# What a nanobody needs to hold the helical face of FliS

The most distinctive residue on this patch of FliS is an arginine. It is the only positive charge among the main contact residues, on a helical surface that is otherwise mostly leucine, isoleucine and phenylalanine, with two glutamates at one side. A binder here has to cover a lot of grease and still get along with the charges.

The target is the flagellar protein FliS from a Planctomycetaceae bacterium, and the binder is a 119-residue nanobody. Nobody measured binding: the structures and the effects below are all the output of a structure prediction model. Numbering is sequential along each chain, not an antibody scheme.

Target sequence: MKAHLKYQQNAIQSWMRIDMLLYIYDKTVQYTQTGIQLIESGRTQELPMARLQLQKAIVVITDGLDQDGGELPMNIRRLCLFILDLIRGESATDWKTALELLTELREGFQSIEQEARELECRGVIRGLDPVRG

Starting nanobody: QVQLVESGGGLVQAGGSLRLSCGASGTTFSTFYVGWYRQASGKQRELVASINLFGATKYADSVKGRFTISRDNAKNTVYLQMNSLKPEDTAVYYCKALIFDGDTARHYWGQGTQVTVSS

In silico complex, binder last:
């Protein structure tokens, strides 16, 4: 198989995974909000389940970023590791910091998806069409 | 130790331009979030522009179309290009960045650089 065809196929798969990652980011925001509510209401017996759900979602995010091994996936992974450290405890402040970071990640991916779709609709980019390569 | 340093401030006539720079030592400066904030005398510090690790930018309404934030990861530097400056833009400008120190991320503030726009 020629390398440029495989590269284009991988780029299409990565682009489709952007939609899945945006969904997963939305879930991480929801799980983090749930954890904050549990901590602030004193329901910390229920926190381990919310933490596990959030941890699993973050692992999905990191798995989705390994395809290129470039600077952006590496930096997102570093941020995700920091978030995983923040949510180990029961500090509402740490969980709120995690929420801020995950919200910014979600907004960042939304901007990338919106820009890519706008350029595709206007016929500016064709890097997402493997049949032409 | 990571330190943020702003530069590029000064006195400029209304309608003029300035380019602010924010630099940091270390390899993690460009990883997550850099924001430019400003504080006019007697007022609260406000966000002017920000750029995240994906390159997505945000701007205060008062500066949209006049200011542009950009990042040069190779130089570990973030810029704020300020065009069509108005006297209302007079303030001390600060950069704020989320920077790793080992496995721990912390927010750092620069010391600030004065921008004065004369009418």

The arginine is R78. Around it on the target lie L72, N75, I76, L79 and F82, with E100, L101, E104, L105, G108, F109 and I112 alongside. In the starting model, the binder's F54 (CDR2) covered the widest stretch of this surface, while F100 (CDR3) sat over R78, L79 and F82.

## CDR3 over R78 and F82

The first design carried T104→S in CDR3. With that mutation applied, binding was predicted to stay flat, so the starting nanobody remained the working design. T104 only grazed the target's F82, and S104 did the same. The binder's T31 lost its contact with N75, at no visible cost. Serine is just threonine minus a methyl group, so a small effect at a light contact is plausible.

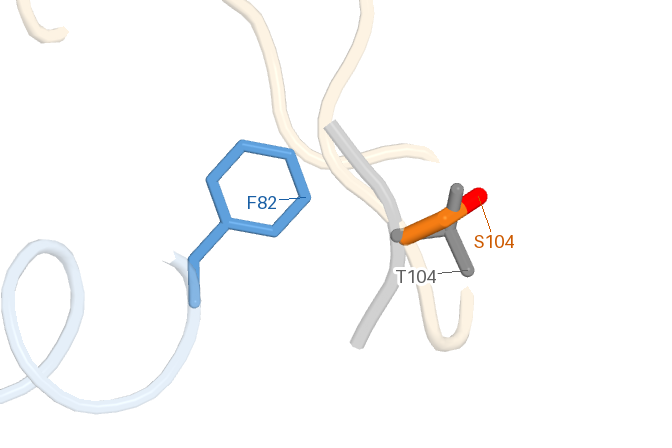
Close-up of T104→S beside target residue F82, with the old side chain in gray, the new one in orange and the target in blue. Dashes in these pictures mark polar contacts in a single prediction; some don't hold up in repeat predictions, and the text doesn't count them.

Next came F100→D. With this change made, the binder was predicted to bind the target far worse, and it was dropped. F100 had rested on R78, L79 and F82; the model found no reliable position for D100. An acid might have been expected to like R78, but it is small and charged, and probably a poor replacement for an aromatic ring against L79 and F82.

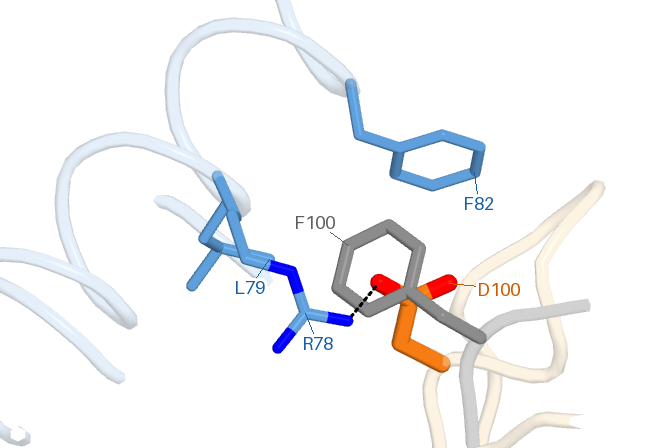
Close-up of F100→D with target residues R78, L79 and F82.

L53→M/F54→M/F100→Y changed two CDR2 residues and one in CDR3. Relative to the working design, the predicted effect was to reduce binding, so none of the three was kept. L53 had covered L72 and I76, F54 had spanned L72, I76, L105, G108, F109 and I112, and F100 had its usual three partners. None of the replacements was placed with confidence. Methionine is greasy but flexible and not aromatic, which may suit F54's broad contact badly, though the three changes can't be separated.

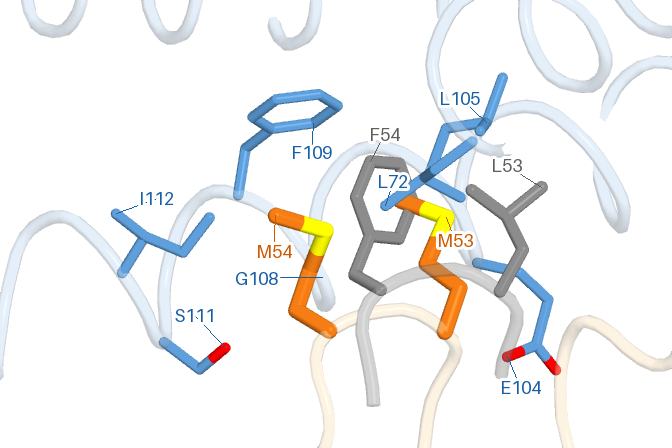
Close-up of F54→M/L53→M with target residues L72, E104, L105, G108, F109, S111 and I112.

F100→W was then tested by itself. The predicted binding affinity declined, and F100 stayed. The phenylalanine's contacts with R78, L79 and F82 gave way to a tryptophan whose position the model couldn't settle. Tryptophan is still aromatic, so the likelier problem is its extra size.

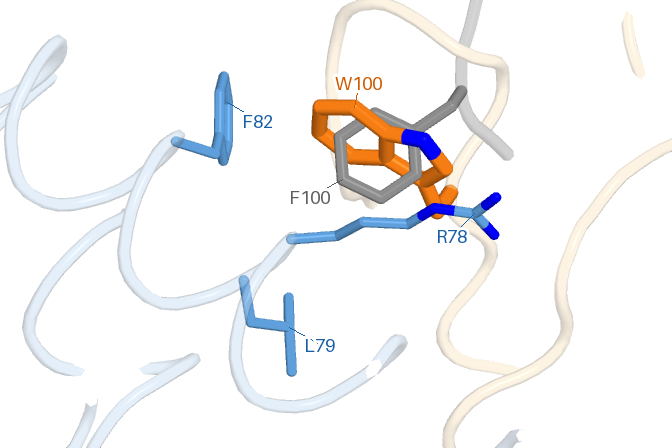
Close-up of F100→W with target residues R78, L79 and F82.

## CDR1 and CDR2 along L72, I76 and G108

S30→G/Y33→L/L53→R touched CDR1 twice and CDR2 once. Once these were made, the predicted interaction with the target was badly undermined, and the working design stood. Before the change, S30 brushed E71 and N75, Y33 sat against E104, and L53 covered L72 and I76. Afterwards no dependable contacts were left at these positions. Arginine at 53 would put a positive charge over two aliphatic residues, a plausible contributor, but the share of each mutation is unknown.

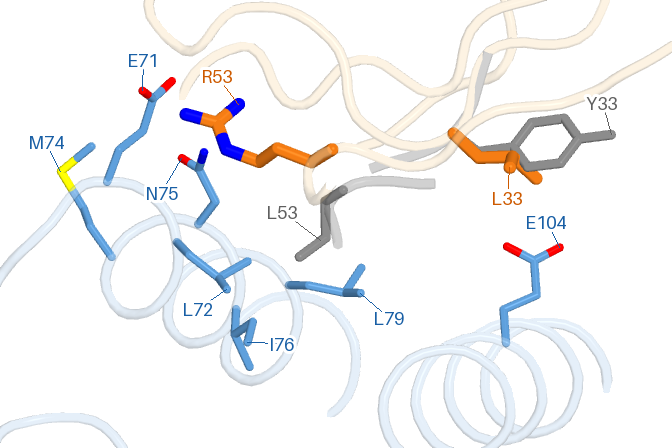
Close-up of L53→R/Y33→L, laid onto the earlier design's pose, with target residues E71, L72, M74, N75, I76, L79 and E104.

N52→T/D103→L paired a CDR2 change with one in CDR3. According to the prediction, it made the binder far worse at holding the target, and neither mutation was carried forward. The originals were light contacts: N52 just reached G108, and D103 just reached F82. The model gave no trustworthy placement for either new residue. Contacts that slight don't explain so large a drop, and the pair can't be split.

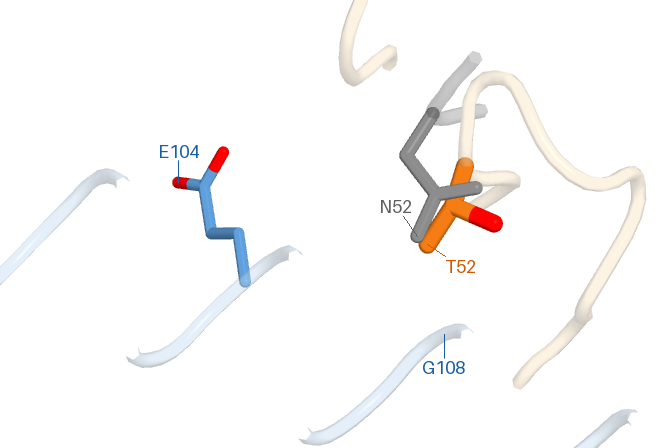
Close-up of N52→T with target residues E104 and G108.

F54→W/A105→L enlarged one side chain in CDR2 and another in CDR3. With both applied, binding was predicted to go down, so F54 and A105 were retained. F54 had its six-residue footprint from L72 to I112, and A105 sat on F82. Neither larger residue was modelled in a clear position. Both changes add bulk where the originals already fitted, so crowding is a fair guess, without saying which one mattered.

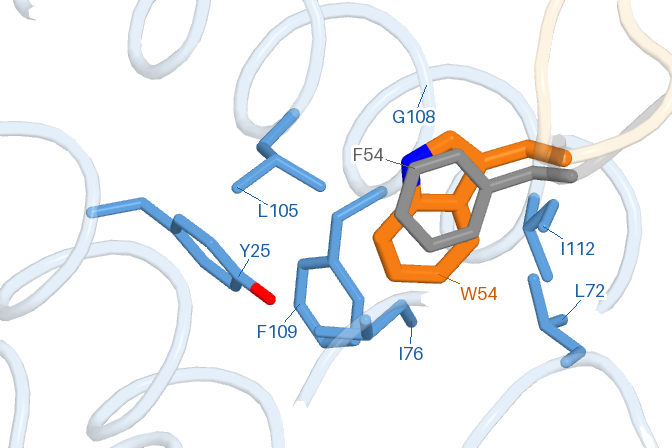
Close-up of F54→W with target residues Y25, L72, I76, L105, G108, F109 and I112.

L98→I/F100→A trimmed CDR3 instead. With these made, the binder was predicted to bind the target about equally well, and the working design was left unchanged. I98 kept L98's contact with L101, but A100 merely touched R78, having given up L79 and F82. Elsewhere, K58 formed a salt bridge with E104 and K96 one with E100, while the T104 side chain hydrogen-bonded to the backbone of F82; T31 lost N75. The new polar contacts may have offset the lost phenylalanine surface.

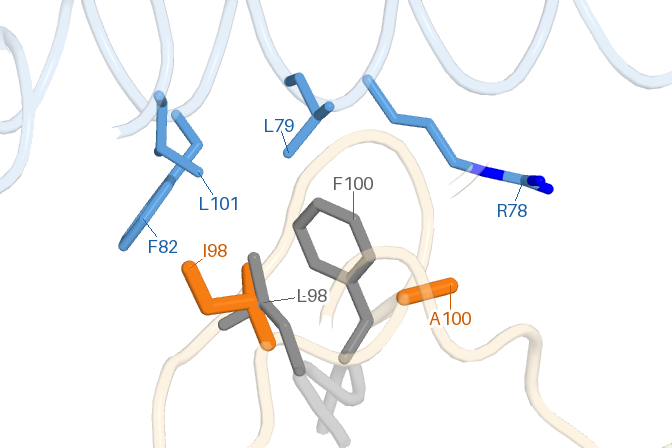
Close-up of F100→A/L98→I with target residues R78, L79, F82 and L101.

F54→T came as a single mutation. Relative to the working design, its predicted effect was to reduce binding severely, and F54 stayed. The phenylalanine had lain across L72, I76, L105, G108, F109 and I112; T54 had no well-defined place in the model. Threonine is small and partly polar, so it probably can't cover that much greasy surface.

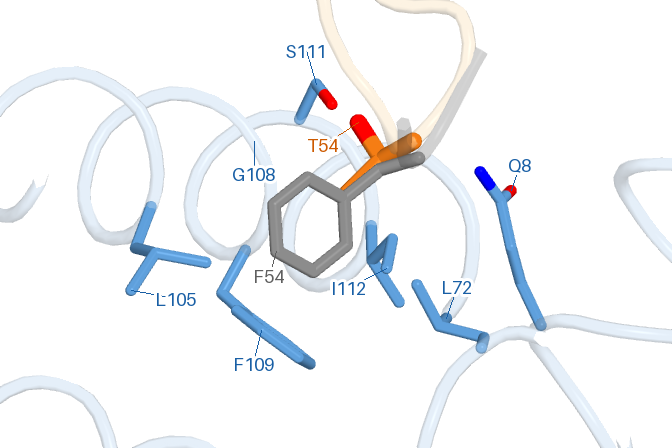
Close-up of F54→T with target residues Q8, L72, L105, G108, F109, S111 and I112.

## Position 33 and the glutamate side

Y33→D put an acid in CDR1. The predicted binding affinity declined, and the design was set aside. Y33 had packed against the target's E104, and the model could not place D33 reliably. Aspartate and glutamate are both negative, so repulsion is the simplest reading.

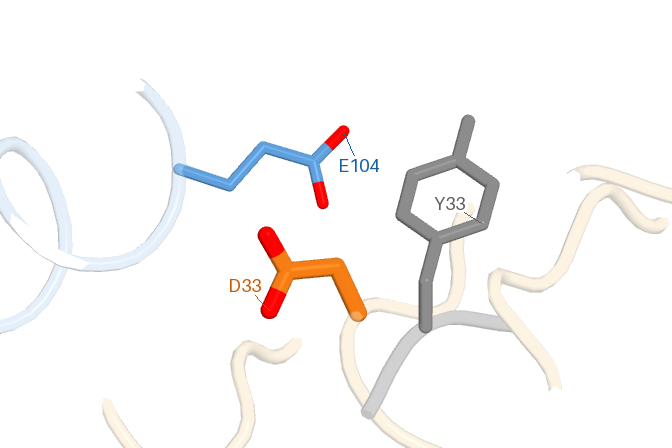
Close-up of Y33→D with target residue E104.

L98→D put an acid in CDR3. Once it was made, the predicted interaction with the target was severely undermined, and L98 was kept. The leucine had sat on L101 of the target; the aspartate had no firm contact. A charged side chain is a poor match for a leucine, and the nearby E100 and E104 are unlikely to help.

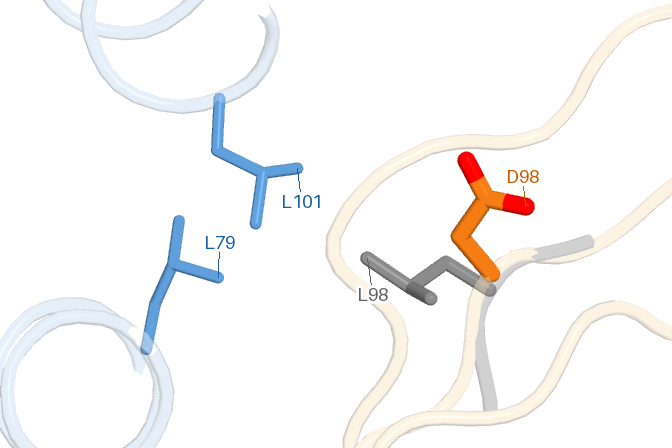
Close-up of L98→D, laid onto the earlier design's pose, with target residues L79 and L101.

Y33→G removed the side chain at position 33 altogether. According to the prediction, this made the binder better at holding the target, and it became the new working design. Where Y33 had packed on E104, G33 only skimmed it. Hydrogen bonds appeared from S30 to N75, N52 to S111 and H107 to E100, although T31 lost N75 and F54 lost I76 and L105. One reading is that losing a bulky ring let the neighboring loops settle into more polar contacts.

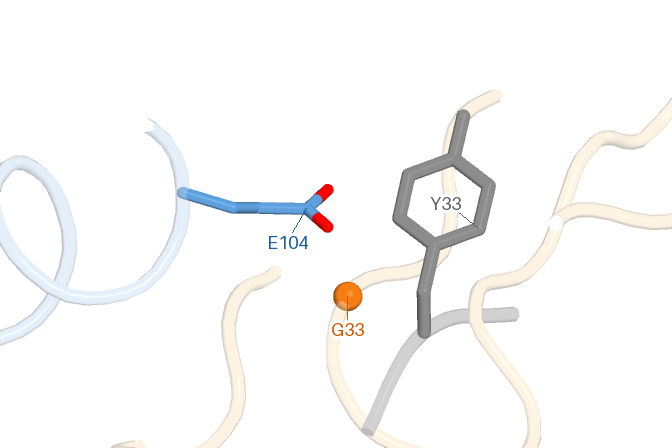
Close-up of Y33→G with target residue E104.

G33→Y/D103→V restored the tyrosine and added a CDR3 change. With both applied, binding was predicted to go down sharply, so G33 and D103 remained. Each had made only marginal contact, G33 with E104 and D103 with F82, and neither replacement gained a confident position. The loss agrees with the earlier gain from glycine, but valine at 103 may have done part of the damage.

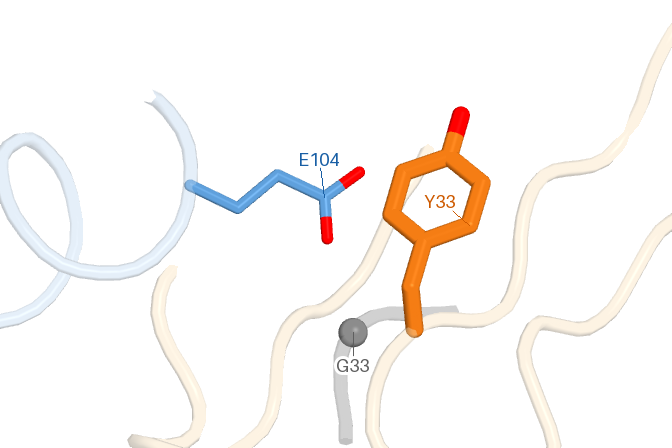
Close-up of G33→Y with target residue E104.

## The N75 edge and the loops around it

L53→I/L98→I/D103→G changed one CDR2 residue and two in CDR3. With these made, the binder was predicted to bind the target worse, and all three were discarded. Most contacts survived: I53 held L72 and swapped I76 for N75, I98 kept L101 and E104, and G103 still grazed F82. N52 gained G108 and F54 regained I76, but S30 lost its hydrogen bond to N75. That lost bond is the one visible debit, and it may not be the whole story.

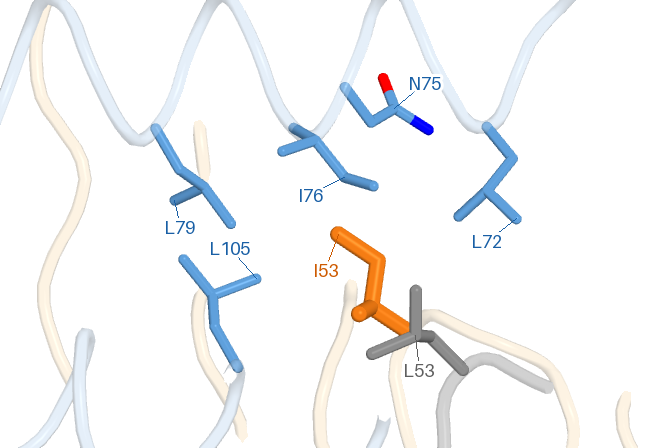
Close-up of L53→I with target residues L72, N75, I76, L79 and L105.

F32→S/F100→W/A105→F hit CDR1 once and CDR3 twice. Relative to the working design, the predicted effect was to reduce binding heavily, and nothing was kept. F32 had packed on N75 and L79, F100 on R78 and A105 on F82; all three replacements were left without a settled pose. Serine gives up greasy surface near L79, while the other two add bulk. Any of these could have contributed.

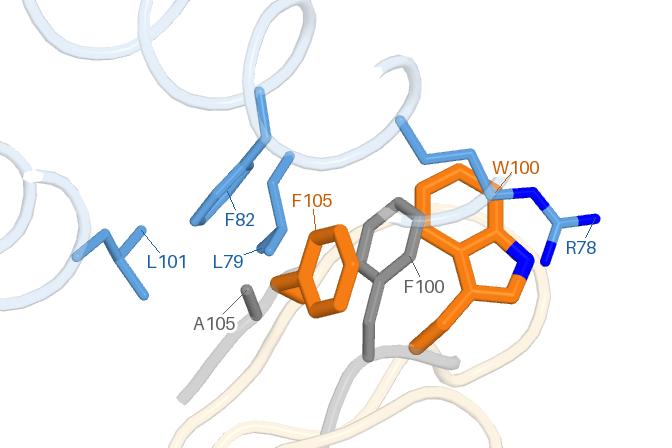
Close-up of A105→F/F100→W with target residues R78, L79, F82 and L101.

S30→T/L53→I/F100→L made three conservative swaps across the CDRs. The predicted binding affinity improved, and the trio was carried into a new working design. I53 still covered L72 and I76, and L100 still sat on R78. T30, however, had no steady contact in place of S30's hydrogen bond to N75. The contacts therefore don't account for the gain, and no single mutation can claim it.

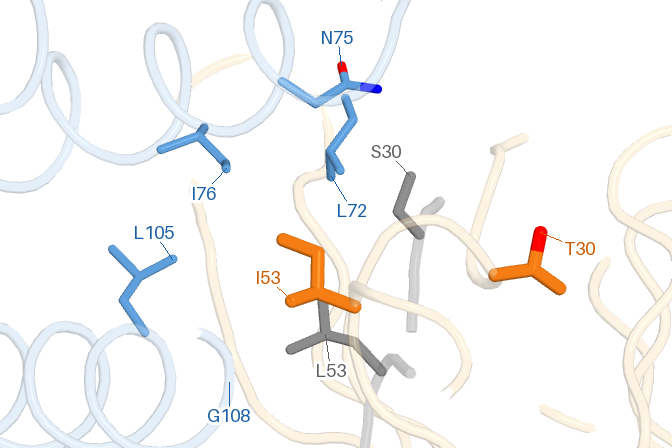
Close-up of L53→I/S30→T with target residues L72, N75, I76, L105 and G108.

F32→L/T104→V made two more hydrophobic changes, in CDR1 and CDR3. Once they were made, the predicted interaction with the target was strengthened, and both were kept. L32 held N75 but not L79, and V104 stayed on F82. T30 picked up a hydrogen bond to R78, F54 regained I76, and I53 traded L72 and I76 for L105. Valine lacks threonine's hydroxyl, which may suit the face of F82, though the pair was never separated.

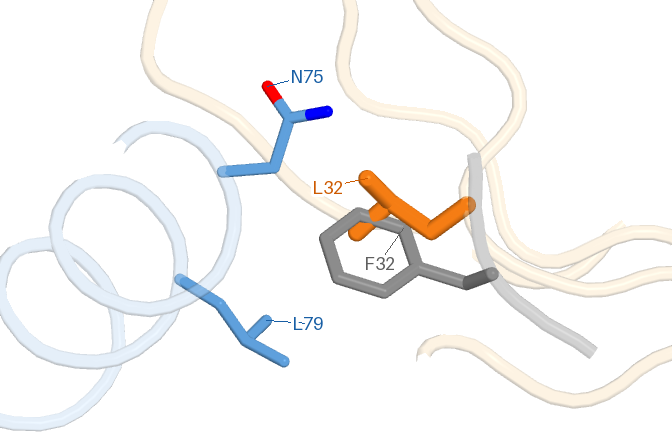
Close-up of F32→L with target residues N75 and L79.

T31→V was a single CDR1 mutation. According to the prediction, it made the binder better at holding the target, and it joined the working design. Neither T31 nor V31 had a steady target contact, so the interface offers no explanation. An effect within the loop itself is possible, but nothing here shows it.

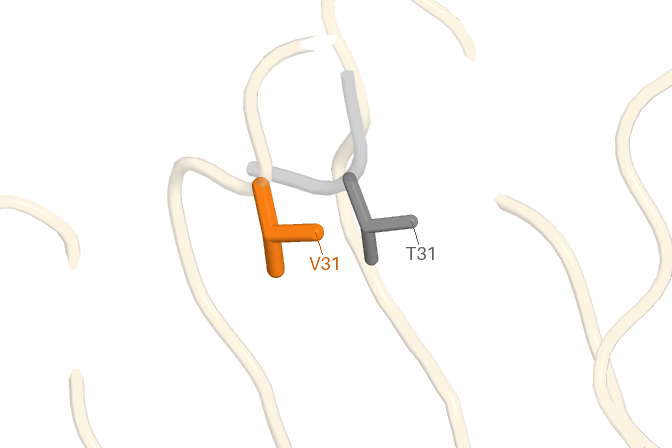
Close-up of T31→V, with no target residue near enough to be drawn.

That design was the overall best. It differed from the start by S30→T, T31→V, F32→L, Y33→G, L53→I, F100→L and T104→V, and its predicted binding was far better than the starting nanobody's.

Best design: QVQLVESGGGLVQAGGSLRLSCGASGTTFTVLGVGWYRQASGKQRELVASINIFGATKYADSVKGRFTISRDNAKNTVYLQMNSLKPEDTAVYYCKALILDGDVARHYWGQGTQVTVSS

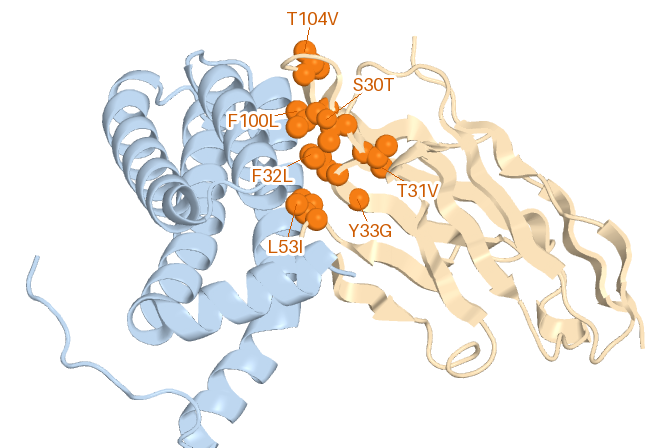
The whole complex, with the target in pale blue, the binder in pale orange and the side chains that differ from the start as orange spheres.

## What this face of FliS wants from a binder

The predictions favored phenylalanine at binder position 54 more clearly than any other side chain. It ended up over I76, G108, F109 and I112, and threonine alone cost a great deal. Methionine and tryptophan also lost, but only in company.

Position 98 called for an aliphatic residue against L101. Aspartate was heavily penalized, while isoleucine appeared in one neutral and one losing combination, so leucine is the safer choice. At position 53, leucine or isoleucine suits the L72/I76 surface. Isoleucine featured in one losing and one winning set, and arginine only in a losing one.

Over R78, position 100 did not need an aromatic. Leucine was part of a winning set and alanine part of a neutral one, whereas tryptophan and aspartate each lost alone. Moderate, uncharged and greasy looks like the better bet.

Next to E104, position 33 favored having almost no side chain: glycine won alone and aspartate lost alone. Small residues also look sensible facing F82, with valine at 104 and alanine at 105, though the evidence there comes mostly from combinations. D103 is best left alone for now, since every design that changed it lost, always alongside other mutations.

For the polar rim, the best model had T30 and the backbone of G102 hydrogen-bonding to R78, N52 to S111, and H107 to E104. These look worth preserving, but none was tested cleanly. The main things to avoid are acids facing the greasy surface or the glutamates, and extra bulk where a contact is already snug.